# Designing an antibody Fv against ribosomal protein S27A

The target was 40S ribosomal protein S27A from Pentapetalae.

Target sequence: MHKYDEALQEGMCCVVNGIFVKTSSGKTIALEVKCSDTIGNVKAMIQNKEGISPDEQVVIFNKMVPEDIDTLTYFYIKNESTLTLITKSKGDANICPDL

Starting heavy and light chains, each numbered sequentially: VH: EVQLLESGGGLVQPGGSLRLSCAASGFTLDDYAISWVRQAPGKGLEWVSAIYGFVGITYYADSVKGRFTISRDNSKNTLYLQMNSLRAEDTAVYYCAKKSKSSRSFDFWGQGTLVTVSS VL: DIQMTQSPSSLSASVGDRVTITCRASQSTGGRLNWYQQKPGKAPKLLIYAASNLQSGVPSRFSGSGSGTDFTLTISSLQPEDFATYYCQQFRGNLATFGQGTKVEIK

Folding the sequences together gives this model.
């Protein structure tokens, strides 16, 4: 209660419980997340669902490339936001992200 | 051992053009975000431009948009800054700086190259 | 868009003094502020990352603190080699911004 009110005072009301990840193949992955999750956490979740190593993952949101330590809220990734995933494998190296 | 070496600075007239290079060693350029940061004589540091990661998305400070172009040649592991329509206020030492993925900081810097824009 | 203001712009201090430099951001960006040291004619050197983490090879007399919009660099016992200009820096998304710098002069 008290700590939730403090988060609202800092100008960032974080209500994020689900996001989508669109892969280069056009597949859309749903992830359960929370505001404090980092992009590194998201990459681990993608690894669990798709078997793609986090080291091979590039995550893009709104023409920005967040890094592993960045929280979802730092880049204004909201509930039901869609992230773009590309992989560094040879097949994905020549594919432009959907921007 | 990470190293960054800038070159291509010199004296140029207002309205002129110059291309800076930053040769990188000890890491692969397209694995990291790399920035140009400049410092006018006696002044503070000013971020100018960056190119990010494998996909190569570019960013520019408002003061240089439309005049400067950041690029790289991955086969030479070299970063470039093409500077056009140069102005006296572009006079500065230009550094290239590598962003750390884990700390979100500029952990390695080159020695800088001086650009002087003067009539 | 984010503005970073350092205080003071310059200071003079004696060897052994405790020196404090502040950095104020115009808006909060998650509290991950960096500090750099720059000596005349040299490139900047990273001292502190993510507000309080000491970079490898940096003497322990340097420390950082703060969160939100207000951050502090402290030199617990000033040494002659600490004569330099200090900069704070943050990213807003993928864009970087530096403070205007604080020049530290040894008396």
């Amino acid at each position: 209660m008290h700590k939730y009110d403090e988060a609202l005072q800092e100008g960032m009301c974080c209500v994020v419980n689900g996001i989508f990840v669109k892969t280069s193949s056009g597949k859309t992955i749903a992830l359960e997340v929370k505001c404090s999750d980092t992009i590194g956490n998201v990459k681990a979740m993608i690894q669990n669902k798709e078997g793609i190593s986090p080291d091979e993952q590039v995550v893009i949101f709104n023409k920005m490339v967040p890094e592993d330590i960045d929280t979802l809220t730092y880049f204004y990734i909201k509930n039901e936001s869609t992230l773009t995933l590309i992989t560094k494998s040879k097949g994905d190296a020549n594919i432009c992200p959907d921007l | 051992e990470v190293q960054l070496l800038e070159s291509g600075g010199g004296l140029v007239q207002p309205g002129g053009s110059l291309r800076l290079s930053c040769a990188a060693s000890g890491f692969t350029l397209d694995d990291y975000a790399i920035s140009w940061v400049r410092q006018a004589p006696g002044k503070g540091l000013e971020w100018v431009s960056a190119i990010y990661g494998f996909v190569g998305i570019t960013y520019y400070a408002d003061s240089v948009k439309g005049r400067f172009t950041i690029s790289r040649d991955n086969s030479k592991n070299t970063l470039y800054l093409q500077m056009n329509s140069l102005r006296a206020e572009d006079t500065a030492v230009y550094y290239c700086a590598k962003k750390s993925k884990s700390s979100r900081s500029f952990d390695f810097w080159g020695q800088g190259t001086l650009v002087t824009v003067s009539s | 868009d984010i503005q970073m203001t350092q205080s003071p712009s310059s200071l003079s201090a004696s060897v052994g003094d405790r020196v404090t430099i502040t950095c104020r951001a115009s808006q909060s960006t998650g509290g991950r502020l960096n500090w750099y040291q720059q000596k005349p004619g040299k490139a900047p050197k990273l001292l502190i990352y993510a507000a309080s983490n000491l970079q490898s090879g940096v003497p322990s007399r340097f420390s950082g603190s703060g969160s939100g919009t207000d951050f502090t660099l402290t030199i617990s016992s000033l040494q002659p080699e600490d004569f330099a200009t200090y900069y704070c820096q943050q990213f807003r998304g993928n864009l970087a911004t530096f403070g205007q710098g604080t020049k530290v002069e040894i008396k």

All structures and binding outcomes here were computed, not measured.

## Round 1

The first mutations were heavy Tyr59Leu + heavy Lys99Tyr. Tyr59 had hydrogen-bonded to the backbone of target Lys63, and Lys99 had formed a salt bridge with target Glu67.

The modelled complex showed impaired binding, so the starting design remained the incumbent. The variant could not be placed reliably. Leucine lacks a hydroxyl and tyrosine a positive charge, so either loss may have mattered.

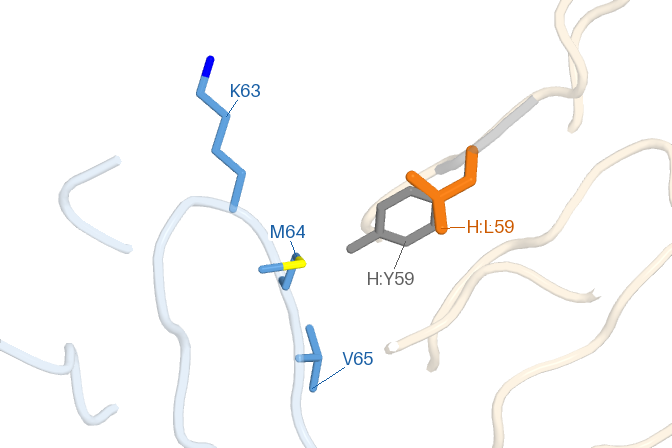
Heavy Tyr59Leu overlaid on the earlier pose near target Lys63, Met64 and Val65, with the old side chain gray, the new one orange and the target blue. In every panel, a dashed line is a polar contact in that particular model; the text goes by what most predictions agree on, which may be fewer bonds.

## Round 2

Next came heavy Arg104Lys + light Arg32Trp. Arg104, in CDR-H3, had paired with target Asp70 and both packed against and hydrogen-bonded to target Tyr74. Arg32, in CDR-L1, had no stable contact.

Computed binding was much tighter, and this variant became the incumbent. Lys104 kept the salt bridge and packing, while Trp32 also settled against Tyr74. The binder shifted, letting light Arg92 hydrogen-bond to the target backbone. The added aromatic contact may have helped, but neither mutation was tested alone.

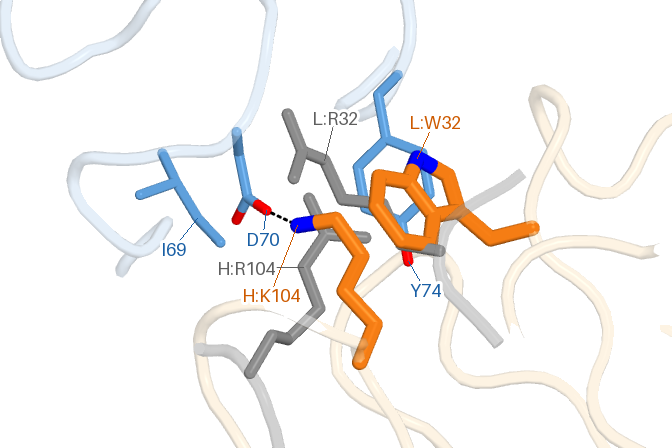
Heavy Arg104Lys + light Arg32Trp beside target Ile69, Asp70 and Tyr74.

## Round 3

This round tested heavy Ser102Pro + light Asn94Asp. Ser102 had grazed target Ile69. Asn94, in CDR-L3, had hydrogen-bonded to the backbone of target Val65 and rested on target Phe75.

The predicted effect on binding was strongly negative, and the incumbent stayed. No dependable pose emerged. Aspartate cannot donate a hydrogen bond as asparagine does, and proline may have distorted CDR-H3.

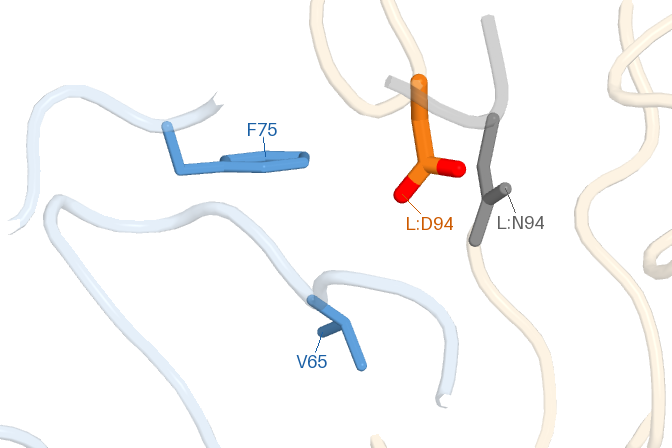
Light Asn94Asp beside target Val65 and Phe75.

## Round 4

Heavy Gly53Tyr + light Ser28Tyr changed CDR-H2 and CDR-L1 positions that had no lasting target contact.

The binder's modelled hold tightened, and both mutations were kept. Tyr53 packed against target Val58, Val65 and Glu67 and hydrogen-bonded to Glu67, while Tyr28 reached target Tyr4 and Leu8. The pose moved, bringing heavy Phe54 onto target Val58 and Thr87. Covering more nonpolar surface may have contributed.

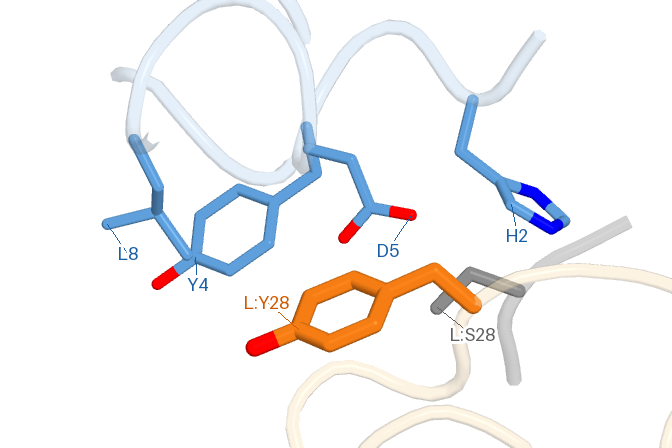
Light Ser28Tyr beside target His2, Tyr4, Asp5 and Leu8.

## Round 5

The mutations were heavy Tyr53Glu + light Tyr28Ser + light Arg92Tyr. Tyr53 and Tyr28 held the contacts just described, while Arg92 no longer touched the target consistently.

These changes were predicted to leave binding about intact, and the incumbent stayed. In a shifted pose, Glu53 lay against the like-charged target Glu67, Ser28 lost contact, and Tyr92 brushed target Tyr74 and Tyr76. The contacts did not explain why this cost so little.

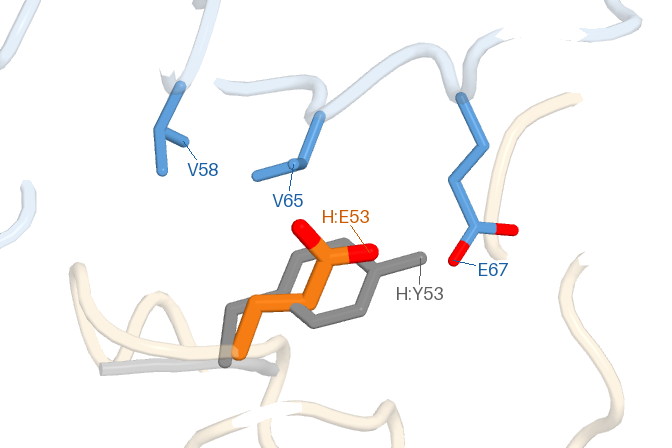
Heavy Tyr53Glu beside target Val58, Val65 and Glu67.

## Round 6

Light Gly30Pro + light Gly93Arg replaced glycines at the edge of contact, Gly30 with target Tyr74 and Gly93 with target Met64 and Phe75.

Predicted engagement intensified, giving a new incumbent. Pro30 packed against target Leu8 and Tyr74. Arg93 lay across target Met64, Tyr74, Phe75 and Tyr76, hydrogen-bonding to both tyrosines. Arginine plausibly suited this aromatic patch because its long stem can pack while its tip donates hydrogen bonds. Heavy Asp30 also gained a salt bridge with target Lys88.

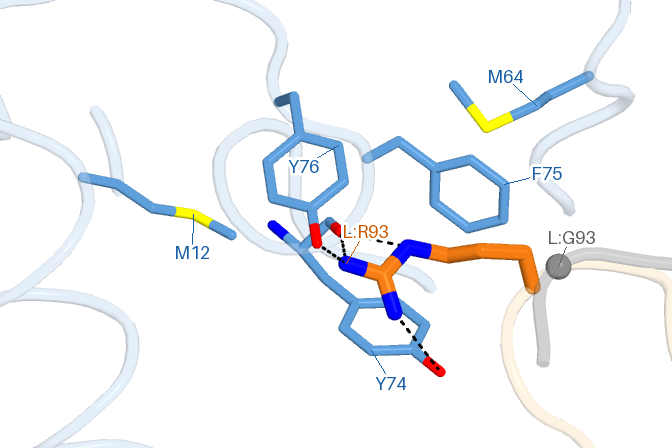
Light Gly93Arg beside target Met64, Tyr74, Phe75 and Tyr76.

## Round 7

This round combined heavy Tyr52His + light Phe91Ser + light Arg93Gly. Tyr52 had rested on target Val65, Phe91 had skimmed target Tyr74, and Arg93 had covered the aromatic patch.

The modelled complex showed greatly impaired binding, so the incumbent stood. His52 still met Val65 and the Ser91 backbone hydrogen-bonded to Tyr74, but Gly93 hardly touched the patch. The binder moved, and heavy Asp30 and Asp31 lost their salt bridges to target Lys88. Removing the arginine was a likely contributor.

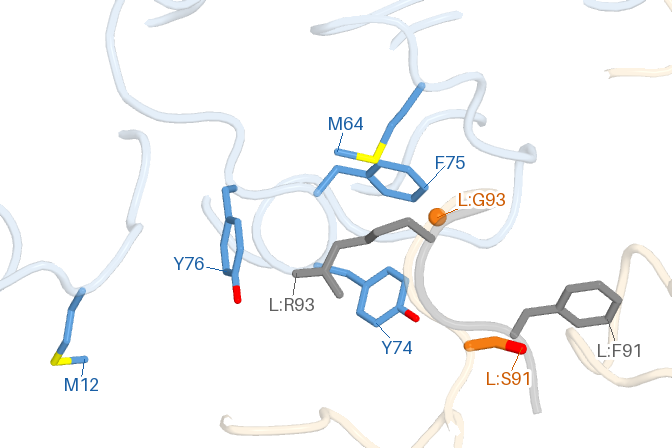
Light Arg93Gly + light Phe91Ser beside target Met64, Tyr74, Phe75 and Tyr76.

## Round 8

Heavy Lys104Arg + light Arg93Gly restored two starting residues. Lys104 had packed against target Ile69 and paired with target Asp70, while Arg93 had spanned the aromatic patch.

Computed binding was much weaker, and neither mutation was kept. Arg104 retained the salt bridge and packed on target Tyr74, whereas Gly93 made only glancing contact. This again suggested that the patch needed a side chain, though position 104 could have shared the blame.

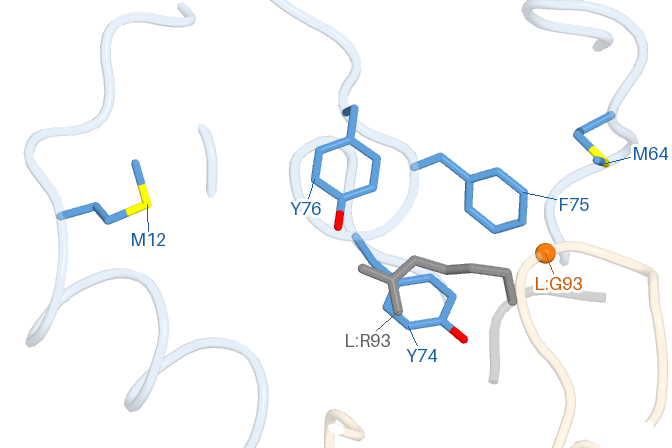
Light Arg93Gly beside target Met64, Tyr74, Phe75 and Tyr76.

## Round 9

Next were heavy Tyr59Arg + light Arg92Glu. Tyr59 had hydrogen-bonded to the backbone of target Lys63, and Arg92 had brushed target Tyr74 and Tyr76.

The predicted effect was negative, leaving the incumbent in place. Arg59 preserved the hydrogen bond and Glu92 still grazed Tyr74, so the contacts offered no clear explanation.

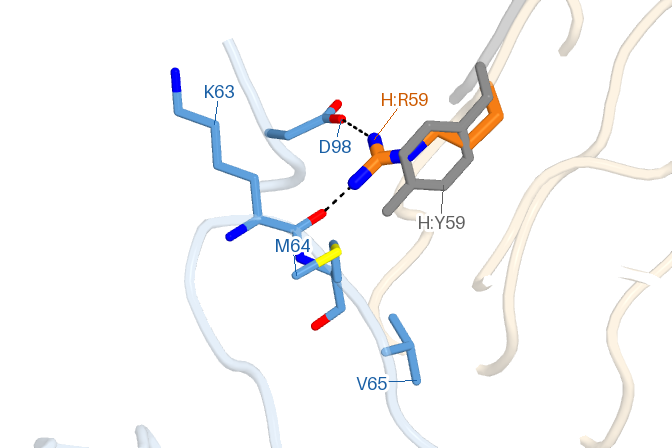
Heavy Tyr59Arg beside target Lys63, Met64 and Val65.

## Round 10

The mutations were heavy Asp30Tyr + light Asn94Trp. Asp30 had paired with target Lys88, while Asn94 had packed against target Val65 and hydrogen-bonded to its backbone.

The modelled hold loosened sharply, and the incumbent stayed. Tyr30 found no stable partner, Trp94 only skimmed target Met64, and light Arg93 stopped packing on target Tyr74. The rings apparently sacrificed specific polar interactions without finding a surface to cover.

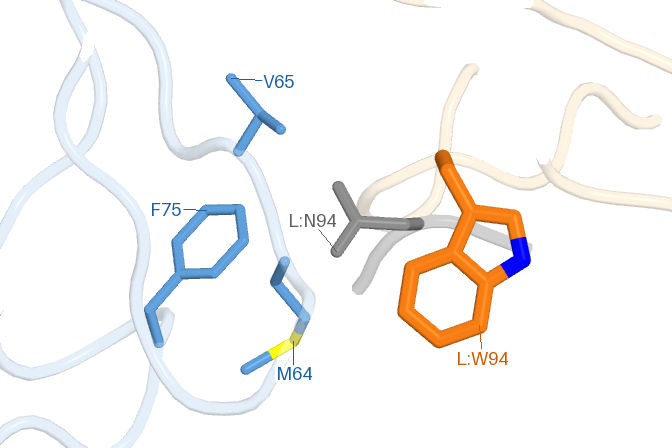
Light Asn94Trp beside target Met64, Val65 and Phe75.

## Round 11

This round tried heavy Asp31Phe + heavy Ile34Met + light Trp32Arg. Asp31, in CDR-H1, had formed a salt bridge with target Lys88. Ile34 had no steady contact, and Trp32 by now rested on target Ile69.

The changes were predicted to raise binding, and all were carried forward. Phe31 packed among target Lys88, Lys90, Ala93 and Ile95. As the pose shifted, heavy Gly26 and Thr28 formed backbone hydrogen bonds with target Asn94. Arg32 kept the Ile69 contact, hydrogen-bonded to its backbone and paired with target Asp70, while Met34 stayed off the interface. The phenyl ring may have helped secure the target's tail, since lysine stems also offer nonpolar surface.

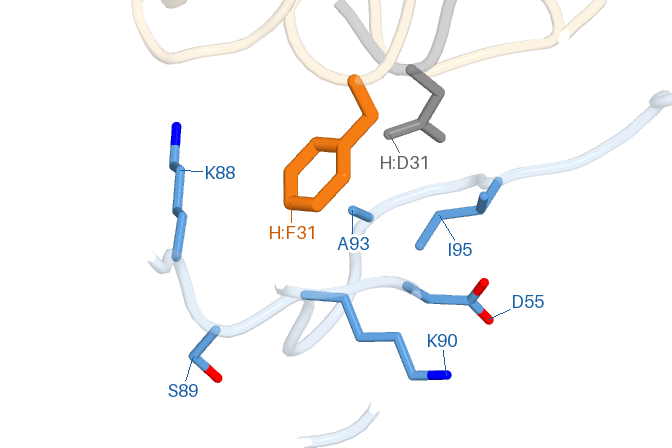
Heavy Asp31Phe beside target Lys88, Lys90, Ala93 and Ile95.

## Round 12

Heavy Lys101Arg + light Arg32Pro followed. The Lys101 backbone had hydrogen-bonded to target Asp98, and Arg32 had engaged target Ile69 and Asp70.

Predicted engagement remained about steady, so the incumbent was retained. Arg101 kept the backbone bond and added a salt bridge to target Asp55. Pro32 kept only the Ile69 packing, while light Thr29 gained a hydrogen bond to target Tyr74. Gains and losses may have cancelled.

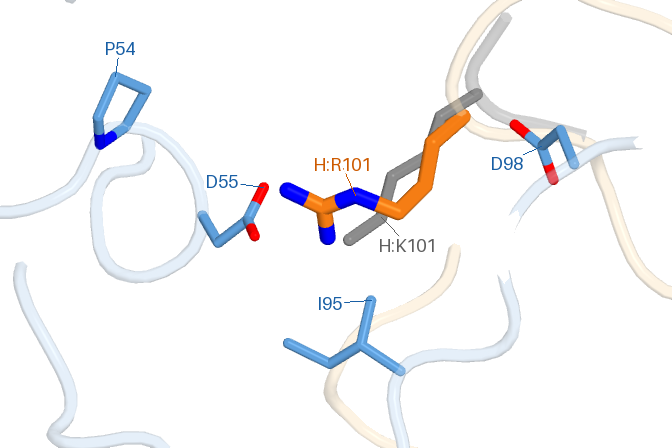
Heavy Lys101Arg beside target Asp55, Ile95 and Asp98.

## Round 13

The mutations were heavy Lys99Leu + light Tyr28Ser + light Arg93Gly. Lys99 had paired with target Glu67, Tyr28 now only grazed target Asp5, and Arg93 had occupied the aromatic patch.

The modelled complex showed severely impaired binding, and the incumbent stayed. Leu99 touched Glu67 without complementing its charge, Ser28 lost contact, and Gly93 left the patch largely bare. The pose shifted, and heavy Gly26 and Thr28 released the target's tail. Losing Lys99 or Arg93 probably mattered more than losing the peripheral tyrosine.

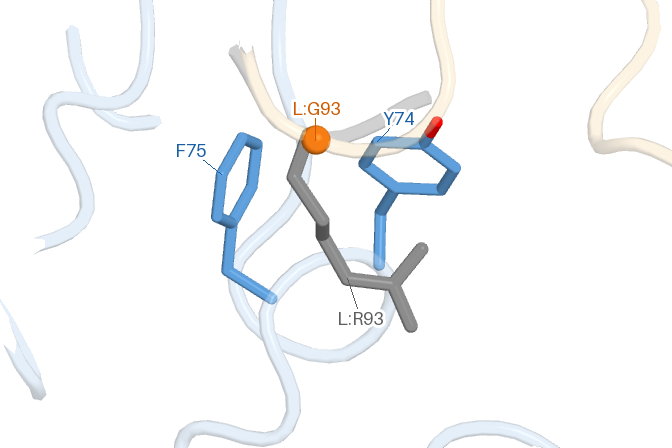
Light Arg93Gly beside target Tyr74 and Phe75, with the earlier binder overlaid on the new pose.

## Round 14

Next came heavy Ser100Lys + light Tyr28Lys. Ser100 had brushed target Asp98 and Leu99, and Tyr28 had brushed target Asp5.

Computed binding was essentially unaltered, and the incumbent stood. Lys100 packed against Asp98, while Lys28 skimmed target Glu6 and Gln9. Neither formed a salt bridge, suggesting that merely placing positive charge near acidic residues was not enough.

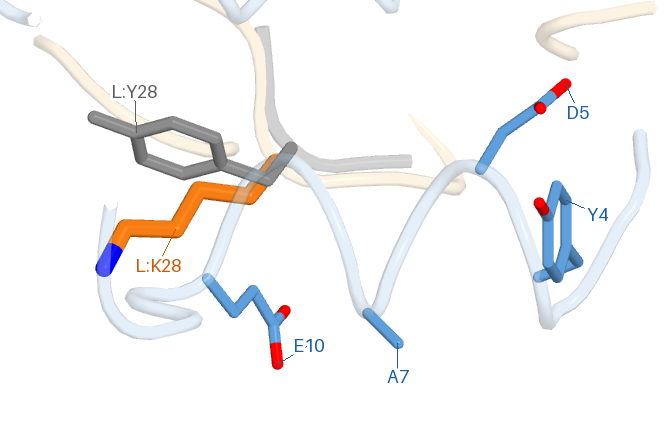
Light Tyr28Lys near target Tyr4, Asp5, Ala7 and Glu10.

## Round 15

This round tested heavy Phe31Asp + heavy Tyr53Asp. Phe31 had nestled against the target's tail, and Tyr53 had contacted target Val58, Val65 and Glu67.

The predicted effect was strongly negative, so both were discarded. Asp31 regained its salt bridge with target Lys88, but Asp53 packed only on Val58, and the shifted binder lost its backbone bonds to target Asn94. Because an acid at position 53 had been tolerated in round 5, losing Phe31 seemed the likelier cause, though this was not isolated.

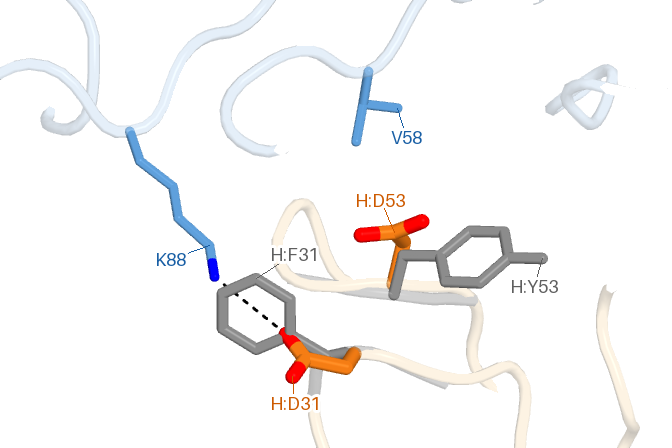
Heavy Phe31Asp + heavy Tyr53Asp beside target Val58 and Lys88, with the earlier binder overlaid on the new pose.

## Round 16

The mutations were heavy Lys104Arg + light Arg93Leu. Lys104 had packed on target Ile69 and bridged target Glu67 and Asp70. Arg93 had packed across the aromatic patch and hydrogen-bonded to it.

The modelled hold loosened greatly, and the incumbent stayed. Arg104 kept Ile69 and Asp70 but lost Glu67. Leu93 preserved the packing and its own backbone bond to target Tyr74, but could make no side-chain hydrogen bonds. The pose moved and the target Asn94 contacts disappeared. Packing alone may have been insufficient at position 93, although Arg104 could also have been responsible.

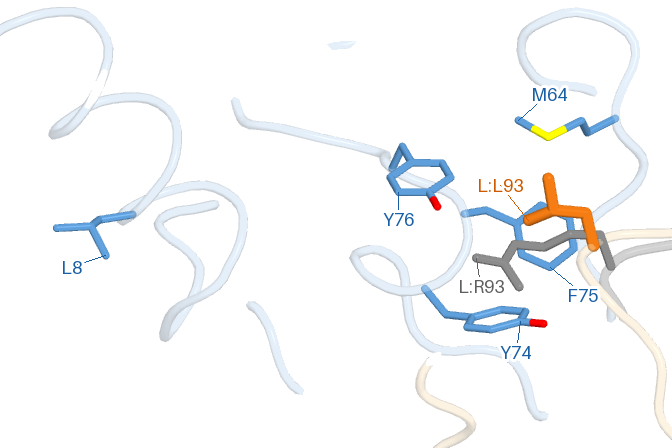
Light Arg93Leu beside target Met64, Tyr74, Phe75 and Tyr76.

## What the target wanted

The best design came from round 11, with a confidently modelled interface and far better predicted binding than the start. It carried heavy Asp31Phe + Ile34Met + Gly53Tyr + Arg104Lys and light Ser28Tyr + Gly30Pro + Gly93Arg, with light position 32 back at arginine.

Final sequences: VH: EVQLLESGGGLVQPGGSLRLSCAASGFTLDFYAMSWVRQAPGKGLEWVSAIYYFVGITYYADSVKGRFTISRDNSKNTLYLQMNSLRAEDTAVYYCAKKSKSSKSFDFWGQGTLVTVSS VL: DIQMTQSPSSLSASVGDRVTITCRASQYTPGRLNWYQQKPGKAPKLLIYAASNLQSGVPSRFSGSGSGTDFTLTISSLQPEDFATYYCQQFRRNLATFGQGTKVEIK

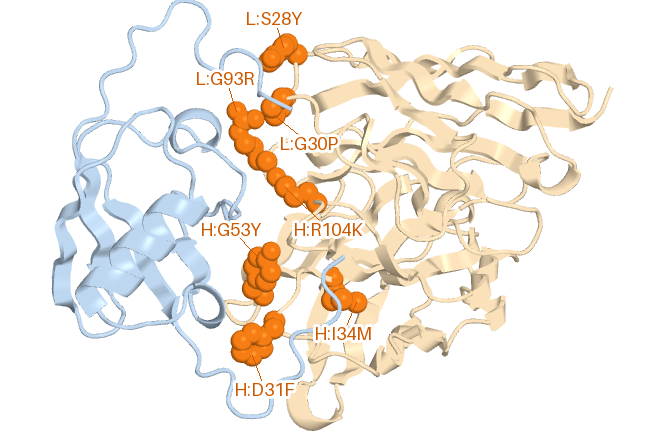
The final complex, with the target pale blue, the binder pale orange and side chains differing from the start as orange spheres.

Mutations were always tested in groups, so individual preferences remained inferences. The predictions favored light Arg93, able to both pack and hydrogen-bond, on the patch formed by target Met64, Tyr74, Phe75 and Tyr76. They favored heavy Lys99 and Lys104 opposite target Glu67 and Asp70. At the target's tail, they favored an aromatic heavy Phe31, with heavy Asp30 paired to target Lys88.

Aromatic and aliphatic residues at heavy positions 52 to 55 and 57 covered target Val58, Ile60, Val65 and Ile86. Alongside them, the predictions favored keeping heavy Tyr59 and light Asn94 as hydrogen-bond partners for the target backbone. Light positions 28 and 32 appeared more tolerant.

The changes to avoid, as predicted, were glycine or leucine at light 93, aspartate or tryptophan at light 94, loss of the charge at heavy 30 or 99, and a return to aspartate at heavy 31 or arginine at heavy 104.